Biochemist: The target is the viral A-type inclusion protein from Gilvibacter, possibly just one domain: MNLRHFLSVIVASLALLSCQNEMEAVVAVHDELMPKMTTISRLQEQLSESLPDSIRSEKQQAVIDELEAANDAMMDWMQDFGTAFDFEEINKGKPLTAAKQDSLKKYALSVQALKTQMLAAIANGQKAFETLKQNR

The starting nanobody, numbered sequentially like the target, is: EVQLVESGGGLVQAGGSLRLSCAASGSISSVKMMGWYRQAPGKQRVVVASIDSDGDTAYSNSVKGRFTISRDNAKNTVYLQMNSLKPEDTAVYYCWLVIPRARFYWGQGTQVTVSS

The two are predicted to dock like this:
Amino acid sequence: MNLRHFLSVIVASLALLSCQNEMEAVVAVHDELMPKMTTISRLQEQLSESLPDSIRSEKQQAVIDELEAANDAMMDWMQDFGTAFDFEEINKGKPLTAAKQDSLKKYALSVQALKTQMLAAIANGQKAFETLKQNR
Amino acid sequence: EVQLVESGGGLVQAGGSLRLSCAASGSISSVKMMGWYRQAPGKQRVVVASIDSDGDTAYSNSVKGRFTISRDNAKNTVYLQMNSLKPEDTAVYYCWLVIPRARFYWGQGTQVTVSS
């Protein structure tokens, strides 16, 4: 084995480890967000029950709509992600092509945007619901 | 690998009832949440109902009081009892489930058509 072959094997091995680490980071953020879907659904339900359509302000409707949009975004993200990568790439460390590595970088950004959206919707929903509980 | 098979859809008159079933098969290590969404042609998907591993349910405002989600944990099966159906409930209904590691699965869908 000459030095050029040895260096090529090392570089290829490091690239595979980088892909596996980035996939794990994306999956970890998503899995952190997954139980928040229930939180969002419960807030949306509680606000909708407390604020029948006929008496809701536009601001209160926007909070309810934001909660729905956050869960829809999570569902869309999961569907897109599961279409973009196969089971073995997500779960068993199967190497990614260069094109799929580029796609993974996009999902790393979009999962952070999703986190921001979901956390903001929850915060706004919690604030709206706590205001209703105090005025009850 | 998980497969979801919906059944129980069909044509029904307004005011009628249907019961949808969704059986999960394959290797399931942990199911955290299951549910139903529906999609009419050219429209955005709408999550109809969900049930988590603790049995806590949530419903969209449009179906609350008319639809009931339930699950049989031993069979990994989720049900949607749909009562007082309206023409607006006409859609393809999809079962879905979520497992850790961003694993989201959905079935082929079952058509529900409510005639006026």

All structures and binding effects here are computed, not measured.

How does the nanobody bind with leucine in place of both Met33 and Arg103?

Structural biologist: About as the starting design does, by prediction, so neither mutation is kept. In CDR1, Leu33 holds on to target Met37 but loses Thr38. In CDR3, Leu103 rests against target Phe87, as arginine does.

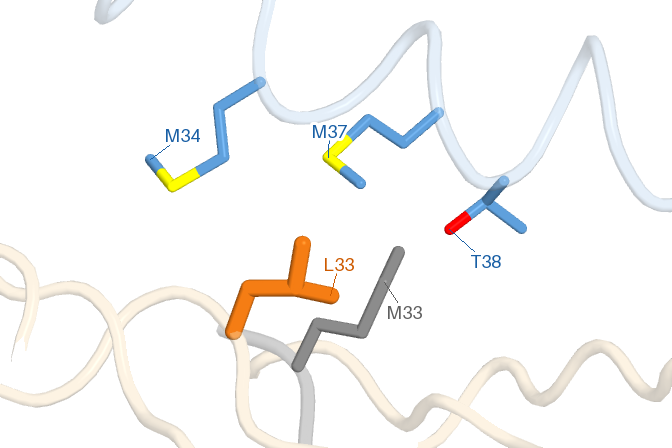
Leucine (orange) in place of binder Met33 (gray), beside target Met34, Met37 and Thr38 (blue). The close-ups each come from a single predicted structure, whose polar contacts are dashed; a bond that most other predictions lack is treated as absent in the text.

Biochemist: Is binding worse or better with valine in place of Pro100 and arginine in place of Tyr105?

Structural biologist: Far worse, most likely, with no reliable pose. In the baseline, Pro100 only grazes target Asp31 and Met34, and Tyr105 target Phe87, so contacts don't explain it. Proline may help shape CDR3.

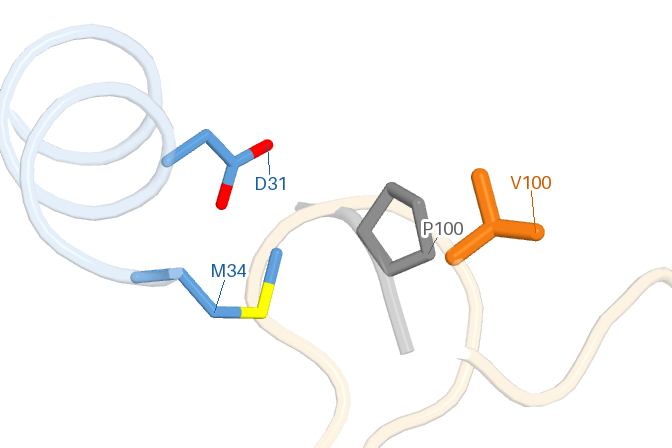
Valine in place of Pro100, overlaid on the baseline pose near target Asp31 and Met34.

Biochemist: Does glutamate in place of Asp56 leave binding intact?

Structural biologist: Yes, and predicted binding improves, making this the baseline. In CDR2, Asp56 forms a salt bridge with target Arg42, whereas the longer glutamate only brushes Arg42 and Thr38. However, binder Thr57 gains a backbone hydrogen bond to Arg42, which may explain the improvement.

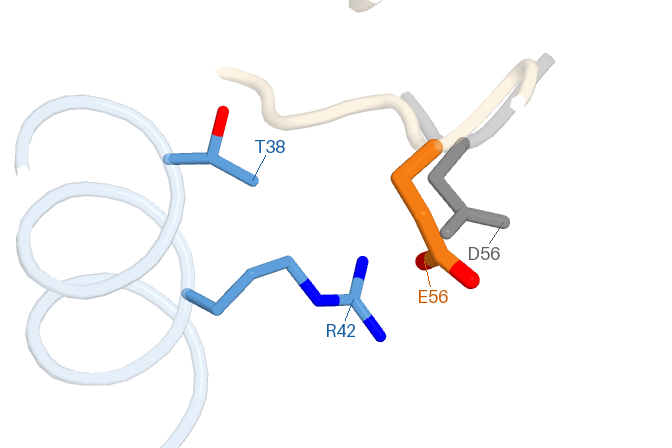
Glutamate in place of Asp56, with target Thr38 and Arg42.

Biochemist: Would glycine in place of Ala58 and leucine in place of Arg101 hurt?

Structural biologist: Yes, they're predicted to hurt badly, leaving no dependable pose. Ala58 normally touches target Ser41. Arg101, in CDR3, pairs with target Glu24, lies against Val27, and hydrogen-bonds to Asp31, Ile90 and Asn91. Leucine cannot supply arginine's charge or side-chain hydrogen bonds, though glycine may also contribute.

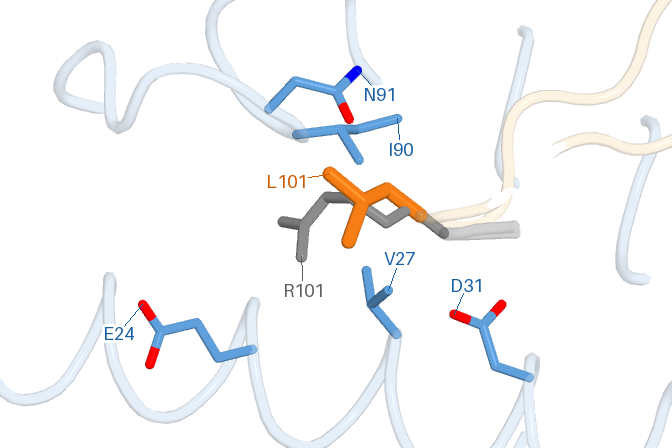
Leucine in place of Arg101, with target Glu24, Val27, Asp31, Ile90 and Asn91.

Biochemist: Describe binding with tyrosine in place of Thr57 and valine in place of Trp96.

Structural biologist: It's predicted to be far weaker, with no trustworthy placement. Valine may be too short to reach target Met75 as Trp96 does, and tyrosine could disturb the backbone bond to target Arg42.

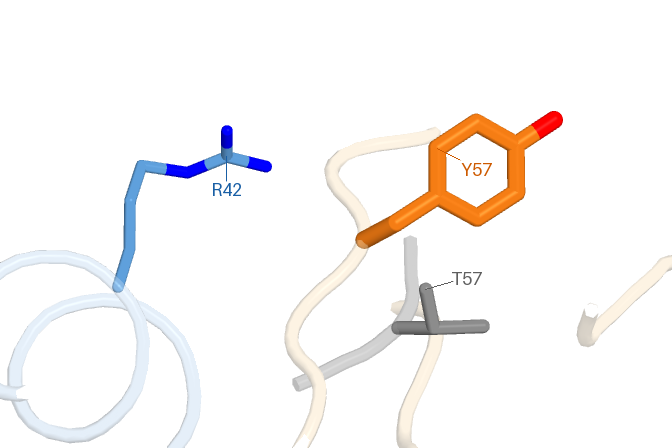
Tyrosine in place of Thr57, with target Arg42.

Biochemist: Is isoleucine in place of Pro100, with lysine in place of Arg101, worse or better?

Structural biologist: Much worse, most likely, and the pose is uncertain. Lysine keeps the charge that suits target Glu24 but lacks arginine's branched hydrogen-bonding group. Losing proline could equally be responsible.

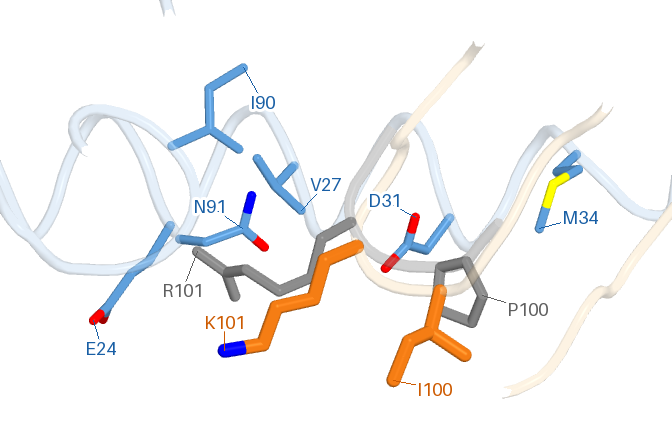
Lysine in place of Arg101 and isoleucine in place of Pro100, near target Glu24, Asp31 and Met34.

Biochemist: Does binding survive tryptophan in place of Glu56 and aspartate in place of Ala102?

Structural biologist: No, modelled binding is severely impaired, with no convincing pose. Ala102 nestles against target His30 and Phe81, its backbone bonded to Asp31. Aspartate there could bury a charge beside another acid, while tryptophan might crowd target Thr38 and Arg42.

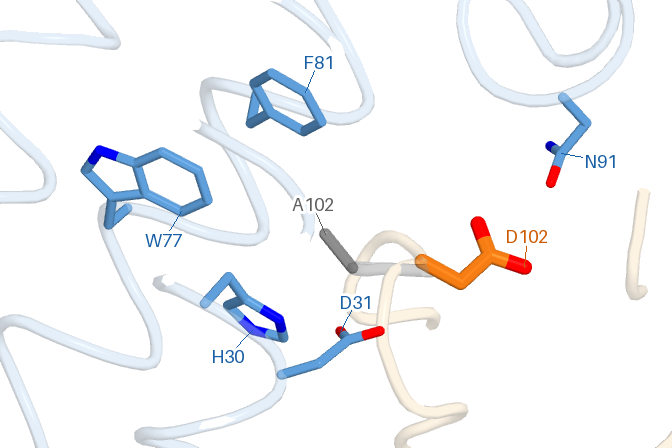
Aspartate in place of Ala102, overlaid on the baseline pose near target His30, Asp31 and Phe81.

Biochemist: Would isoleucine in place of Thr57 and valine in place of Ala58 hurt?

Structural biologist: No, they're expected to help, and both join the baseline. Val58 reaches target Glu45 as well as Ser41, while Ile57 makes no steady bond to target Arg42 here. Broader packing along that helix may outweigh the loss, but neither mutation is tested alone.

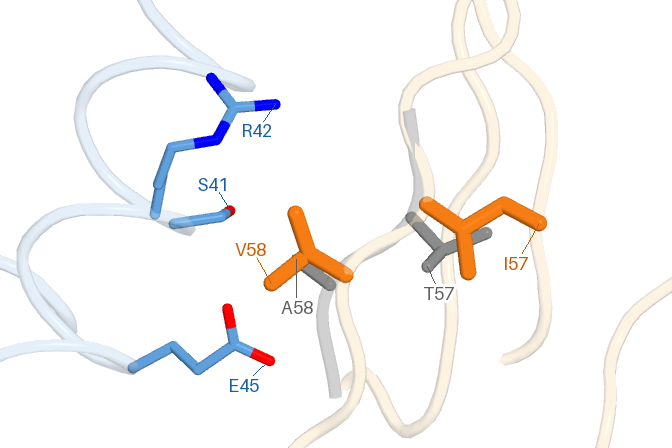
Valine in place of Ala58 and isoleucine in place of Thr57, with target Ser41, Arg42 and Glu45.

Biochemist: How does the variant with arginine in place of Lys32 and leucine in place of Arg103 compare?

Structural biologist: It's predicted to bind more weakly. Arg32 trades packing against target Met34 for a salt bridge with Asp31, and Leu103 adds target Ile90. Despite other gains, binder Arg101 loses its hydrogen bonds to target Asp31 and Asn91, so the new contacts may come at a neighbour's expense.

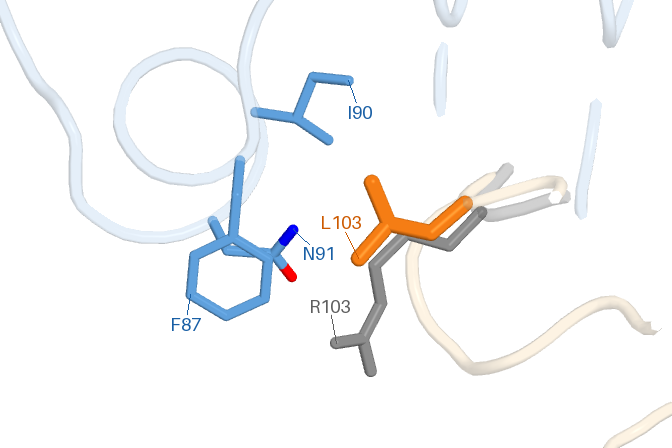
Leucine in place of Arg103, with target Phe87, Ile90 and Asn91.

Biochemist: Does binding get worse or better with methionine in place of Asp52 and histidine in place of Pro100?

Structural biologist: Far worse, by prediction. Met52 still touches target Thr38 but loses aspartate's hydrogen bond to it. His100 gives up proline's light contacts and may alter the loop's shape.

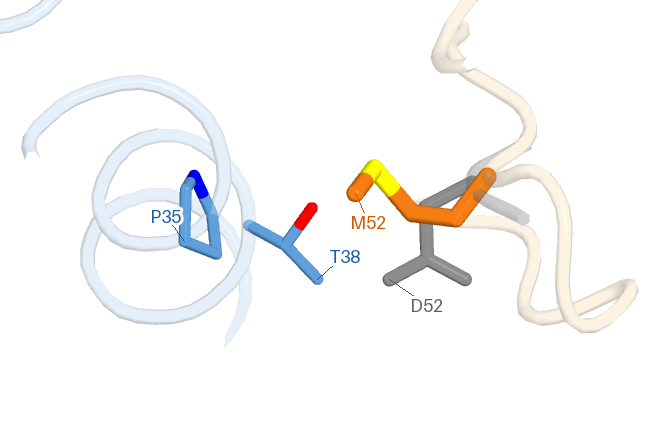
Methionine in place of Asp52, with target Pro35 and Thr38.

Biochemist: Do isoleucine in place of Pro100 and phenylalanine in place of Arg101 leave binding intact?

Structural biologist: No, computed binding drops sharply, without a reliable pose. Phenylalanine offers bulk but no charge for target Glu24. Proline is also replaced, so the cause remains ambiguous.

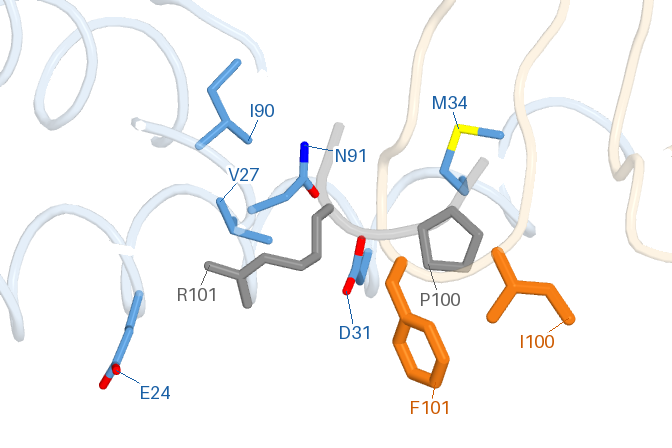
Phenylalanine in place of Arg101 and isoleucine in place of Pro100, near target Glu24, Asp31 and Met34.

Biochemist: Would asparagine in place of Ser30 and methionine in place of Lys32 hurt?

Structural biologist: No, they're predicted to help, and both enter the baseline. Position 30 makes no lasting contact either way. Met32 lies against target Asp31 as well as Met34, binder Met33 gains target Met34, and Arg101 adds packing against target Ile90. An uncharged, flexible side chain plausibly suits this methionine-rich patch, though Asn30 could act indirectly.

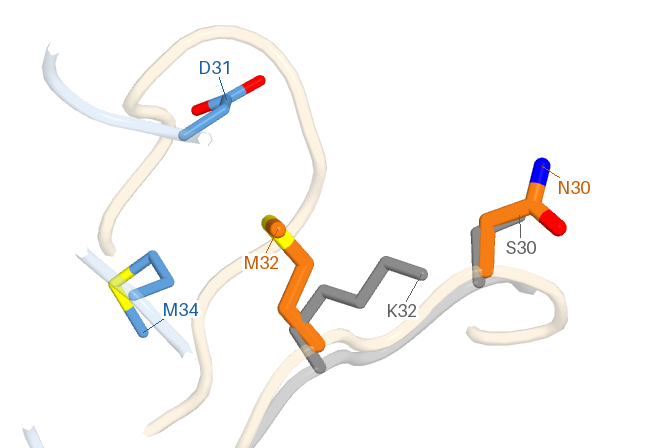
Methionine in place of Lys32 and asparagine in place of Ser30, with target Asp31 and Met34.

Biochemist: Describe binding with threonine in place of Asp52 and phenylalanine in place of Tyr59.

Structural biologist: It's modelled as weaker than the baseline. Thr52 merely skims target Thr38, losing the hydrogen bond, and Phe59 loses tyrosine's faint contact with target Glu45. Either polar group may matter.

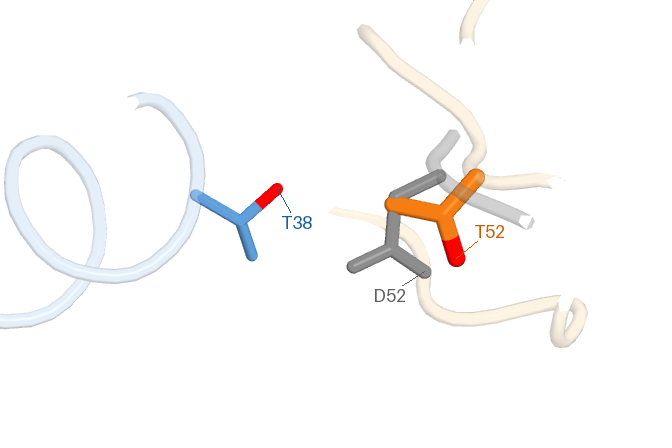
Threonine in place of Asp52, with target Thr38.

Biochemist: Is tyrosine in place of Val58, with threonine in place of Phe104, worse or better?

Structural biologist: Much worse, most likely. Val58 now spans target Ser41, Arg42 and Glu45, but tyrosine keeps only Ser41. Phe104 covers target Met75, Met78 and Gln79, but threonine keeps only Met78. Binder Asp52 also loses target Thr38. One replacement seems too large, the other too small.

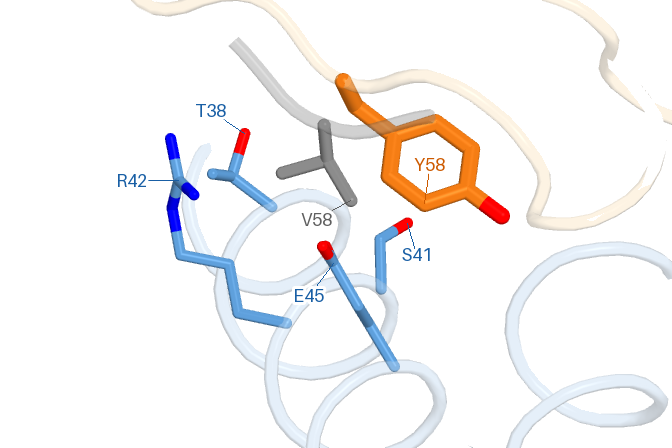
Tyrosine in place of Val58, with target Thr38, Ser41, Arg42 and Glu45.

Biochemist: Is binding preserved with tryptophan in place of Val98 and threonine in place of Ala102?

Structural biologist: No, it's predicted to suffer greatly. Trp98 exchanges target Met78 for Asp31, and Thr102 adds target Val27. Meanwhile, binder Met32 loses both its contacts and Met33 loses target Met37, suggesting that a bulkier CDR3 displaces CDR1.

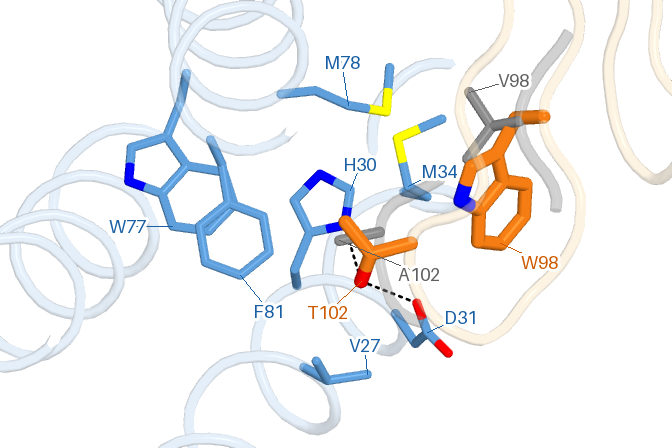
Threonine in place of Ala102 and tryptophan in place of Val98, near target Val27, Asp31, Met34 and Met78.

Biochemist: Would leucine in place of Met33 and isoleucine in place of Val58 hurt?

Structural biologist: No, likely no real effect, so the baseline stands. Leu33 retains target Met34 and Met37, and Ile58 adds target Thr38. Binder Glu56 gains packing while Asp52 and Lys64 lose some, perhaps cancelling out.

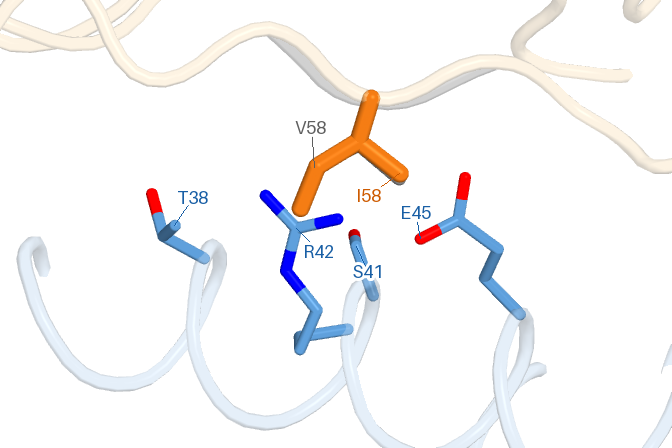
Isoleucine in place of Val58, with target Thr38, Ser41, Arg42 and Glu45.

Biochemist: Do valine in place of Asp52 and tyrosine in place of Phe104 leave binding intact?

Structural biologist: No, they greatly impair predicted binding. Valine's side chain cannot hydrogen-bond to target Thr38, and Tyr104 loses target Met75, perhaps because its hydroxyl fits poorly there. Binder Ile57 loses a backbone bond to target Arg42 that is present in this baseline, and Arg101 stops packing against target Ile90.

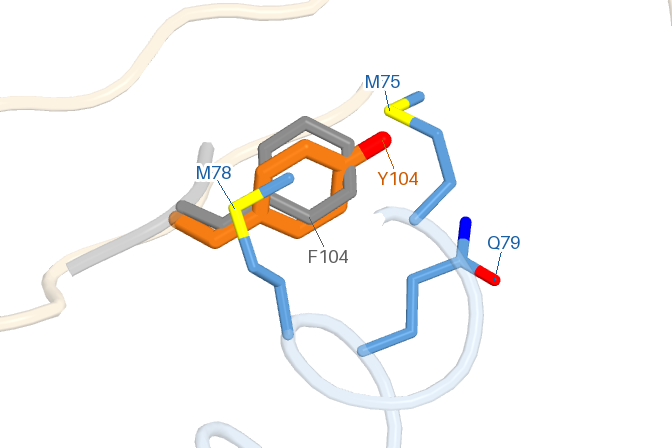
Tyrosine in place of Phe104, with target Met75, Met78 and Gln79.

Biochemist: Which design is best overall?

Structural biologist: The one carrying Asn30, Met32, Glu56, Ile57 and Val58. It's predicted to bind far better than the start, with a confidently modelled interface: EVQLVESGGGLVQAGGSLRLSCAASGSISNVMMMGWYRQAPGKQRVVVASIDSDGEIVYSNSVKGRFTISRDNAKNTVYLQMNSLKPEDTAVYYCWLVIPRARFYWGQGTQVTVSS

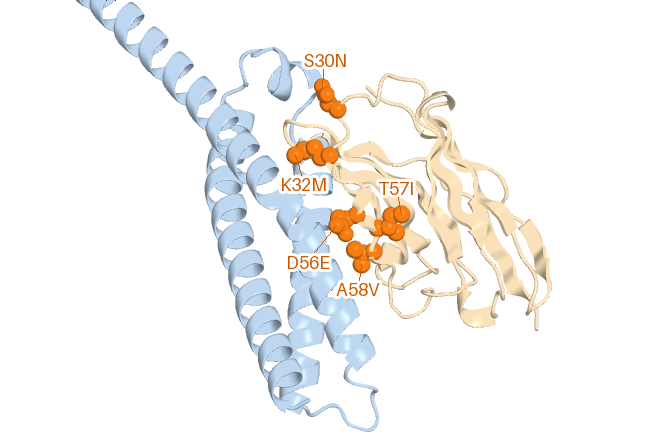
The final complex, with the target pale blue, the binder pale orange and mutated side chains as orange spheres.

Biochemist: What does this target want from a binder?

Structural biologist: The predictions favor nonpolar side chains against its methionines: binder Met32 and Met33 at target Met34 and Met37, and binder Trp96, Val98 and Phe104 around target Met75 and Met78. Leucine appears acceptable at 33, and valine or isoleucine at 58.

They also favor complementary polar partners. In the final model, binder Arg101 pairs with target Glu24, Glu56 with target Arg42, and Asp52 with target Thr38. From the framework, Arg45 meets target Asp76, and Lys64 meets target Glu45 and Glu49.

They argue against replacing binder Asp52, Pro100, Arg101 or Phe104, enlarging Val98 or Ala102, or putting an aromatic ring at 58. Those warnings all come from paired mutations, so each position's share remains an inference.